# Reading the interface between a minibinder and a TIM barrel protein

The starting design is a 66-residue minibinder that rests two helices, and the loop between them, against a surface made mostly of target loops. The target is a xylose isomerase-like TIM barrel domain-containing protein from Bacillales. Nothing here comes from an experiment: the structures and the effects on binding are all computed.

Target sequence: MPFLSLTTWSLHRNLGPLRWTDWNEETGQQVTRIEDQPETLSLLELPFELAKQGFRALEVCHFHFPSTDQDYLLKFKNVLNKSGVNFHCLLVDYGDISNANHERRSSDIEYIKKWINIASTVGAKSVRVVAGEADASDQEALSRAKEALSLLVDYAASRNVRIVTENFKSLAATKENCRELLMAREREIGLTVDFGNFKREEKYEAIQSLMPYAESIHAKANYDNKGIIDEEEYRKSLAIVASSGYEGPITLVYDGPGDLWKGIERIKAVVKPYCN

Starting design: ERTLTQEEYNVLYAVWFAERQAAGLDVASDGSSDAEKHRSFRAFIAAHRDELHPGGEIRRRYRALQ

Predicted structure:
């Protein structure tokens, strides 16, 4: 049976400042851009709250870490251990490993390696690496992304961290390119399958075909202006996941209007019957 | 500029979200990253934060969504 997980993106307006990563072309370096957000719960408090709510796993966007200092990372690891919530995936929401500019691409790879180290320190099972922003038809970009992923697999393996990618952004927007990216290191690269990132007419077939590679499901629903989900459409995706024999995390993604906890509860009510 | 409250963020987000849906931008498979969506939301805040008073246009639009 699958189990409940939550991404910190589902609480993006509740966890305090967002520490985005940007490329500074003048300096040739990544820079942090901090954007304030309300904080009703700290990242250190979150695992305890998730355990109370029946979540067994957590996926953290890199921009939700308020610090990467060693002392902070060890505190977070301790909180995860005490709560019993597994840190399944560190979501690195930065990096263009397909970029044609070698200097930019190499710098972004080194930046991702820093987050692999952080993931290892806090005990995250995996790191999600974005494949790139090139058009899905760009074969040279796809080749560059595959080469970069292979290098990152080697780096991560010695640190007991798995590399995953996702059907996310333009280069990985098709099931065909997802498969090609996974073939860079057969069986050594996993996939996060997001319900919301496929073309509507191809969505269910794409989900079904990619389930053998799935190490996380991002169960994003379609919802209206009040945050009410289209349950029939959502249950069809969940039924495909259930029929595949998938036993990993089903990670709830709510980024709609209204109170985020109430939105999470609406999604959870539909997903919970599929989980332990 | 003053810090917005959680309630004010939620009001602005609801109106912004409704506009994106009406434009077909927040449907499944639109390809937007979290950073790109957030940049759009931050621009919306900047354009509309002065409309959060009780008689303001954002409040009127929010009530219409309820």
């Amino acid at each position: 049976m699958p189990f409940l997980s939550l991404t910190t993106w589902s609480l993006h307006r509740n966890l305090g400042p967002l520490r985005w990563t940007d490329w500074n072309e003048e300096t040739g370096q990544q820079v942090t851009r901090i954007e304030d957000q309300p904080e009703t719960l700290s990242l250190l408090e979150l695992p305890f709250e998730l355990a109370k709510q029946g979540f067994r796993a957590l996926e953290v966007c890199h921009f939700h870490f308020p610090s990467t200092d060693q002392d902070y990372l060890l505190k977070f690891k301790n909180v995860l251990n005490k709560s019993g919530v597994n840190f399944h995936c560190l979501l690195v929401d930065y990096g263009d490993i397909s970029n044609a500019n070698h200097e930019r691409r190499s710098s972004d790879i080194e930046y991702i390696k820093k987050w692999i180290n952080i993931a290892s320190t806090v005990g995250a099972k995996s790191v999600r690496v974005v494949a790139g922003e090139a058009d899905a038809s760009d074969q040279e970009a796809l080749s560059r992304a595959k080469e970069a992923l292979s290098l990152l697999v080697d780096y991560a393996a010695s640190r007991n961290v798995r590399i995953v990618t996702e059907n996310f952004k333009s280069l990985a927007a098709t099931k065909e390119n997802c498969r090609e990216l996974l073939m860079a290191r057969e069986r050594e690269i996993g996939l996060t399958v997001d319900f919301g990132n496929f073309k509507r007419e191809e969505k269910y077939e794409a989900i079904q075909s990619l389930m053998p590679y799935a190490e996380s499901i991002h169960a994003k629903a379609n919802y209206d202006n009040k945050g009410i989900i289209d349950e029939e459409e959502y249950r069809k995706s969940l039924a495909i996941v259930a029929s595949s024999g998938y036993e990993g995390p089903i990670t709830l993604v709510y980024d709609g209007p209204g109170d985020l906890w109430k939105g999470i509860e609406r999604i959870k009510a539909v997903v919970k019957p599929y989980c332990n | 500029e003053r810090t917005l409250t959680q309630e004010e963020y939620n009001v602005l987000y609801a109106v912004w979200f409704a506009e994106r849906q009406a434009a077909g931008l927040d449907v499944a498979s639109d390809g937007s990253s979290d950073a790109e969506k957030h940049r759009s939301f931050r621009a919306f805040i900047a354009a509309h934060r002065d409309e959060l008073h009780p008689g303001g246009e954002i409040r009127r639009r929010y009530r219409a969504l309820q």

The binder's first helix runs from target Arg13 and Pro38, past Gly256 and Pro257, to Tyr223 and Asn225. Its connecting loop meets target Gly196, and its second helix lies against target Trp9, Leu18, Trp20 and Glu35. Each mutant is made from, and compared with, the best design so far, called the parent sequence.

## The second helix and the connecting loop

Q: What does reversing a charge in the second helix with K37E do?

A: Predicted binding is essentially unchanged. Binder Lys37 sits near target Lys220, another positive charge. Glutamate removes that pairing but finds no lasting partner, and elsewhere binder Arg42 loses its salt bridge to target Glu35. Relieving this apparent repulsion does not seem to be enough, and the parent sequence stays.

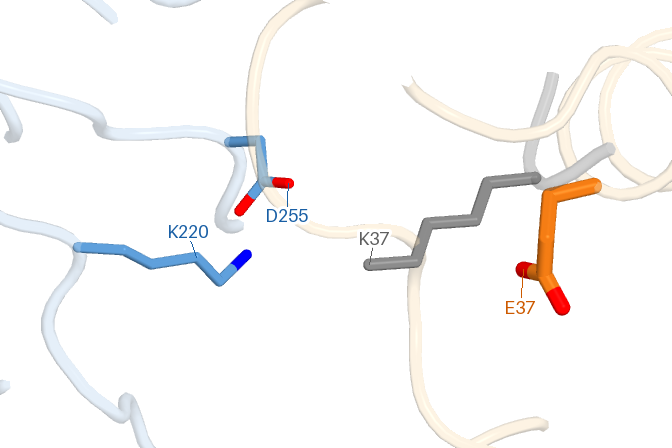
K37E is shown near target Lys220 and Asp255, with the old side chain in gray, the new one in orange and target residues in blue. Only one of the repeated predictions is pictured each time, with dashes for its possible hydrogen bonds; the text counts only contacts that most of the models share.

Q: How does S29M, in the connecting loop, fare?

A: The predicted effect is neutral. Binder Ser29 forms a backbone-to-backbone hydrogen bond with target Gly196, whereas methionine only brushes that residue and the target stretch from Phe198 to Arg200. The longer side chain appears to find no pocket to fill, so serine remains.

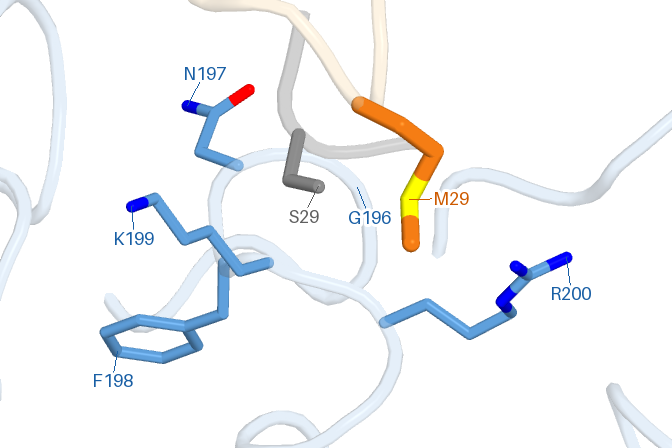
S29M is shown beside the target segment from Gly196 to Arg200.

Q: What happens when A28G removes the methyl group next door?

A: This mutant is predicted to bind about as tightly as the parent sequence. Binder Ala28 only grazes target Gly196, and glycine makes similarly faint contact with target Gly196 and Asn222. There seems to be little packing to lose. The replacement is not kept.

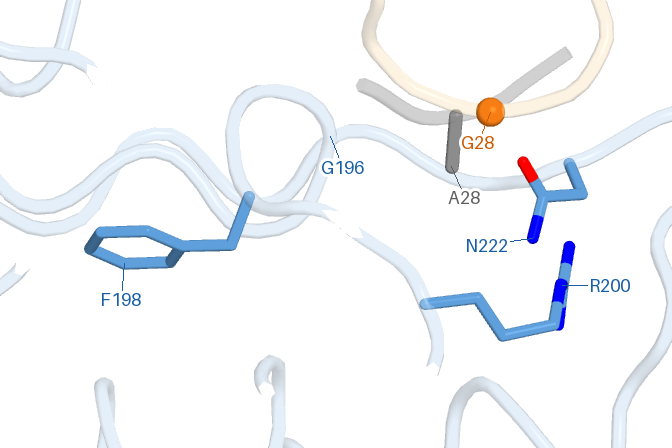
A28G is shown with target Gly196, Phe198, Arg200 and Asn222.

## Along the first helix

Q: What is the effect of Q6L, near the start of the first helix?

A: Predicted binding is improved. Binder Gln6 hydrogen-bonds to target Asn14 and the backbone of Arg13, and rests against target Pro38. Leucine gives up the hydrogen bonds and nestles against both Arg13 and Pro38. Elsewhere, binder Arg39 gains a salt bridge to target Asp22, while binder Arg42 loses its bridge to target Glu35.

A proline ring and the stem of an arginine both offer nonpolar surface, and covering it may be worth more than hydrogen bonds that water can also supply. Q6L joins the parent sequence.

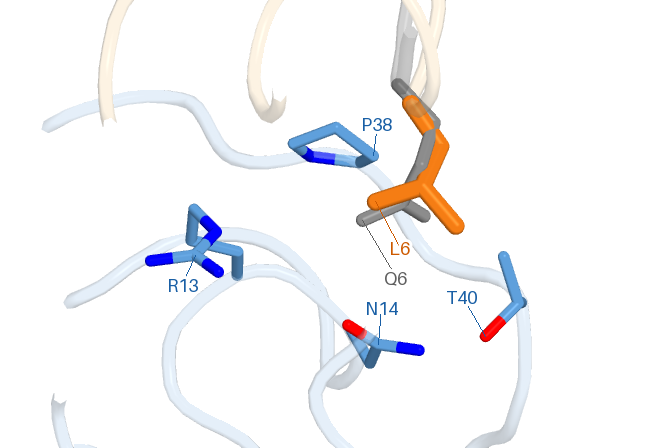
Q6L is shown among target Arg13, Asn14, Pro38 and Thr40.

Q: What comes of pairing A18E with the loop replacement D30S?

A: There is no appreciable change in predicted binding. Binder residue 18 leans on target Asn225 as either alanine or glutamate, and binder residue 30 has no consistent target contact in either form. Neither replacement finds a new partner, and neither is carried forward.

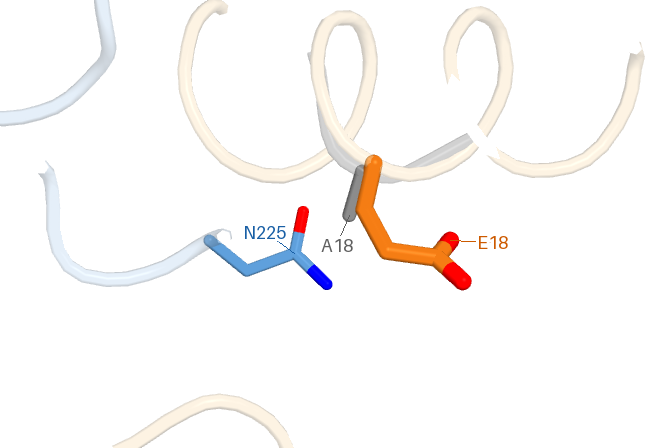
A18E is shown next to target Asn225.

Q: How does a mutant with T3K and Y9M compare?

A: It is predicted to bind more tightly. Binder Tyr9 touches target Pro38 and hydrogen-bonds to the backbone of target Asp36. Methionine drops that bond and lies against target Arg13 as well as Pro38. In the binder's opening loop, Lys3 just reaches target Asp36, where Thr3 has no regular contact. Farther along, binder Gln21 picks up contacts with target Asp224 and Asn225.

The flexible, nonpolar methionine plausibly extends the patch covered by binder Leu6, but its effect cannot be separated from the lysine's. Both replacements enter the parent sequence.

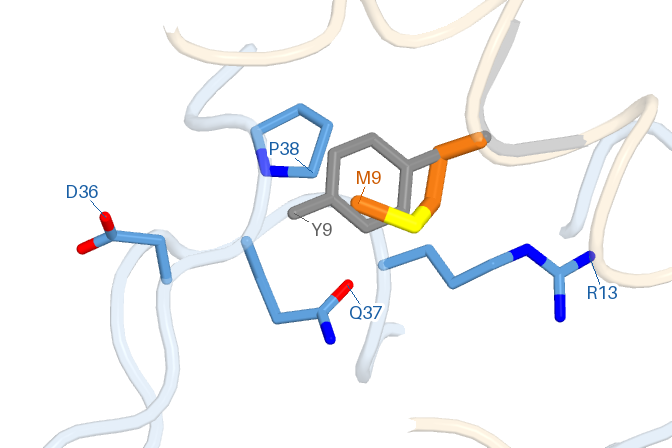
Y9M is shown with target Arg13, Asp36, Gln37 and Pro38.

Q: What does F17S do, farther along the same helix?

A: The result is a predicted loss. The ring of binder Phe17 spans two target loops, touching Tyr223 and Asn225 on one and Gly256 and Pro257 on the other. Serine scarcely reaches Pro257, and binder Tyr13 also loses contact with that proline. A new salt bridge from binder Lys37 to target Asp255 apparently cannot make up for the uncovered surface. Phe17 stays.

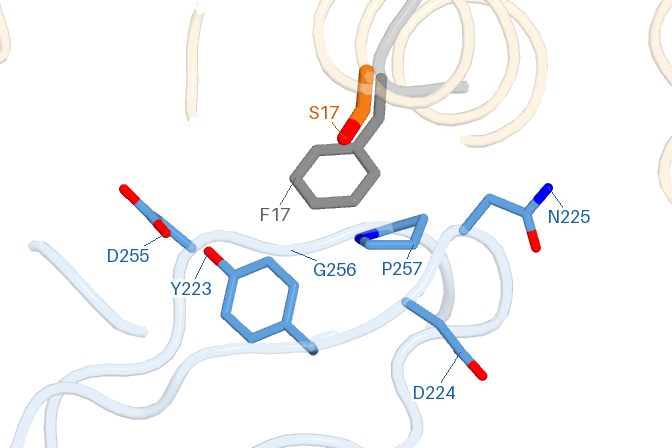
F17S is shown between the target segments Tyr223 to Asn225 and Asp255 to Pro257.

## Across both helices and the loop

Q: What follows from combining N10W in the first helix with R42K in the second?

A: Predicted binding is greatly reduced. In the parent sequence, binder Asn10 hydrogen-bonds to target Arg13, and binder Arg42 lies along target Arg33 and Glu35. The mutant cannot be placed reliably on the target, so there are no new contacts to explain the result. Tryptophan may be too bulky for the site, but either replacement could be responsible, and both are dropped.

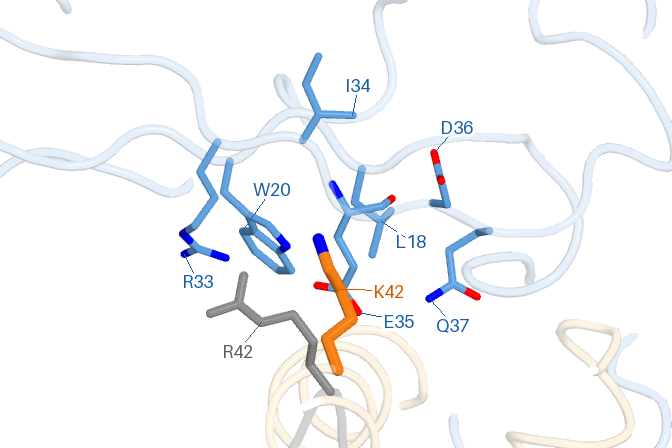
R42K is overlaid on the pose of the parent sequence, near target Trp20, Arg33, Glu35 and Asp36.

Q: What about two leucines in the connecting loop, V27L and A28L?

A: Predicted binding stays about level. Binder Leu27 reaches target Tyr223, where valine has no stable contact, and binder Leu28 settles against target Asn222, which alanine only skims. Meanwhile, binder Gln21 loses its hydrogen bond to the backbone of target Asn225. The changes may offset each other, and the parent sequence is retained.

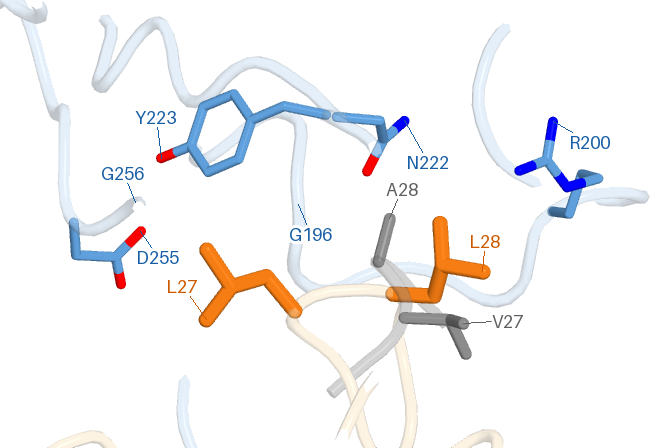
V27L and A28L are shown with target residues including Gly196, Asn222 and Tyr223.

Q: How do L6D and N10H act together in the first helix?

A: This mutant is predicted to bind much more weakly. Binder Leu6 now contacts target Arg13, Pro38 and Thr40. Aspartate keeps only Pro38 of these and adds a hydrogen bond to target Asn14. Binder His10 touches target Gly258 in place of asparagine's hydrogen bond to Arg13, and binder Met9 slips off Arg13 too.

Losing so much of the hold on target Arg13 is a likely cause, though each replacement's share is unknown. Neither is kept.

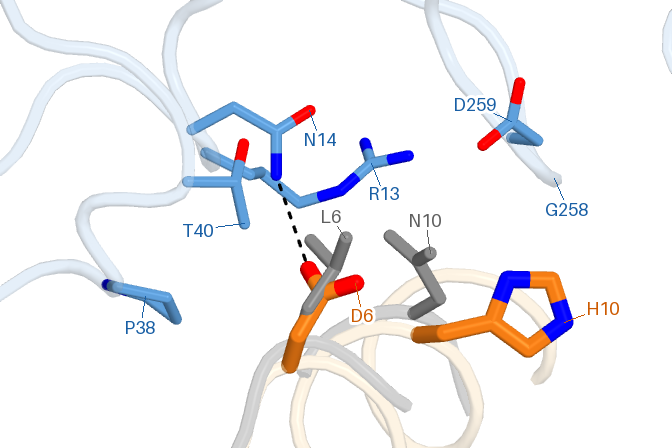
L6D and N10H are shown with target residues including Arg13, Asn14, Pro38 and Gly258.

Q: Where do Q21I and H38Q, one in each helix, leave the design?

A: They leave predicted binding much as it is. Binder Ile21 trades glutamine's hydrogen bonds to the backbone of target Tyr223 and Asn225 for packing against Asn225, while staying against target Asp224. Binder Gln38 keeps histidine's hydrogen bond to target Glu35 and its contacts with target Trp9 and Trp20, and also reaches target Leu18. These look like fair substitutes, but they are not adopted.

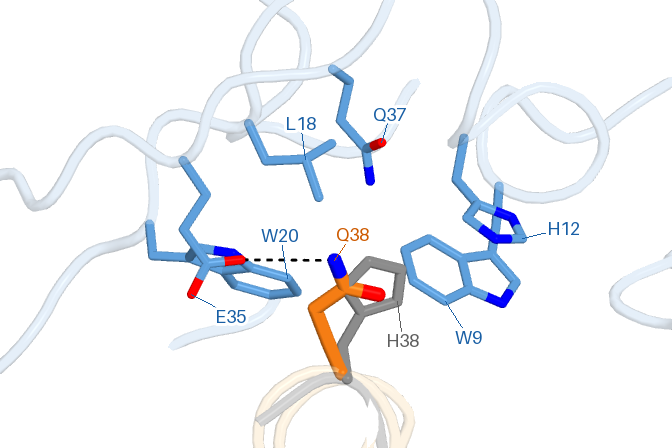
H38Q is shown with target residues including Trp9, Leu18, Trp20 and Glu35.

Q: What is the outcome of Y13M with R42L?

A: The predicted effect is strongly negative. Binder Tyr13 fits between target His12 and Arg13 on one side and target Asp255 to Pro257 on the other, hydrogen-bonding to the Asp255 backbone. Methionine retains only the Arg13 contact. Binder Leu42 still touches target Glu35 but no longer Arg33, and binder Gln21 loses its hydrogen bond to target Tyr223.

The missing tyrosine is a tempting explanation, since methionine has neither its broad ring nor its hydroxyl. However, both mutants that replace binder Arg42 show large predicted losses, so that position may matter too. The parent sequence stands.

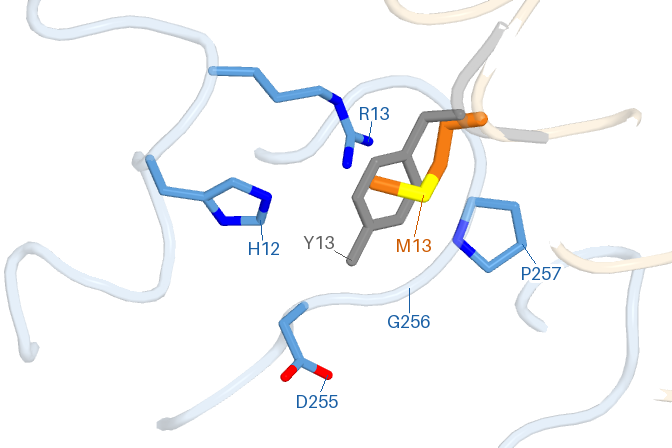
Y13M is shown with target His12, Arg13, Asp255, Gly256 and Pro257.

## Where the loop meets the second helix

Q: What do A28S and D34F do together?

A: Neither a gain nor a loss is predicted. Binder Asp34 touches target Trp9 and has mixed electrostatic surroundings, with a salt bridge to target Lys220 and the like charge of target Asp255 nearby. Phenylalanine sheds both charge interactions and keeps only Trp9. Binder Ser28 adds a hydrogen bond to target Asn222, while binder His38 loses touch with target Trp9. The trade appears even, and the pair is set aside.

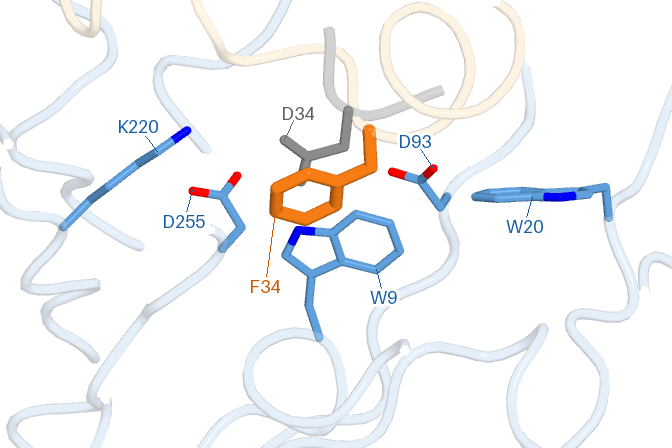
D34F is shown with target Trp9, Trp20, Asp93, Lys220 and Asp255.

Q: How does the combination of D26N and D34P fare?

A: It brings a predicted gain. Binder Pro34 also gives up aspartate's charge interactions, but it tucks against target Trp20, Phe63 and Asp93 as well as Trp9. In the loop, binder Asn26 hydrogen-bonds to target Asn222, where Asp26 has no settled partner. Binder Ser29 bonds to Asn222 too, and binder Glu36 forms a salt bridge with target Lys169.

Proline often suits the start of a helix, and its compact ring sits well against aromatic faces. Given the phenylalanine result, shape seems a likelier explanation than charge removal alone, although D26N may supply some or all of the benefit. Both replacements are kept.

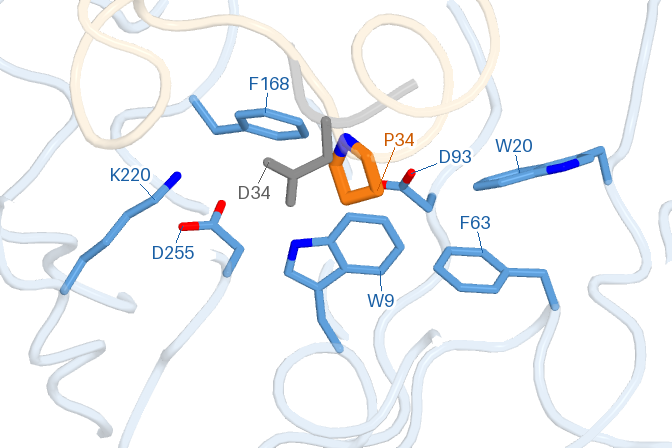
D34P is shown with target residues including Trp9, Trp20, Phe63 and Asp93.

## The whole interface

The best design in this ranked series carries T3K, Q6L, Y9M, D26N and D34P. It is predicted to bind far more tightly than the starting design, and its interface is modelled with confidence.

Final design: ERKLTLEEMNVLYAVWFAERQAAGLNVASDGSSPAEKHRSFRAFIAAHRDELHPGGEIRRRYRALQ

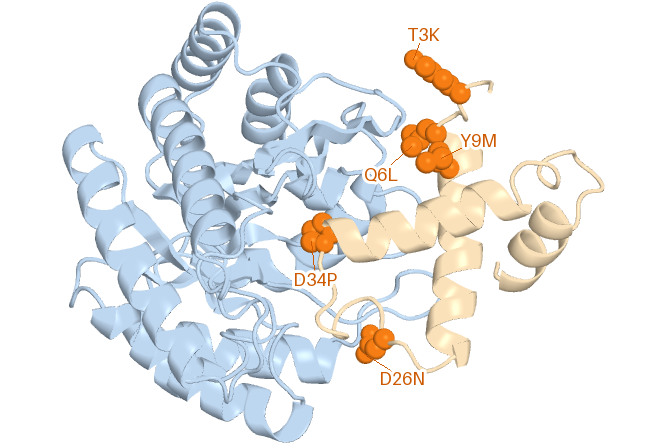
The final complex is shown with the target in pale blue, the binder in pale orange and the side chains that differ from the start as orange spheres.

On the binder's first helix, the predictions favor nonpolar side chains against target Arg13 and Pro38: leucine at position 6 and, less certainly, methionine at 9. They also favor keeping binder Asn10 as a hydrogen-bond partner for Arg13, and the aromatic rings of binder Tyr13 and Phe17 over target Gly256 and Pro257. The evidence is cleanest for positions 6 and 17, each of which is replaced on its own.

Beyond that helix, the favored combination is proline at binder position 34, facing target Trp9, Trp20 and Phe63, with asparagine at 26 bonding to target Asn222. Binder position 38 appears to accept histidine or glutamine, either of which reaches target Glu35, and binder Arg42 is safest left in place.

The predictions argue against shrinking binder Phe17 to serine, and against the paired replacements that disturb binder Leu6, Asn10, Tyr13 or Arg42. Extra nonpolar bulk at binder positions 27 to 29 is tolerated, as is reversing the charge at 37, but neither earns a predicted gain.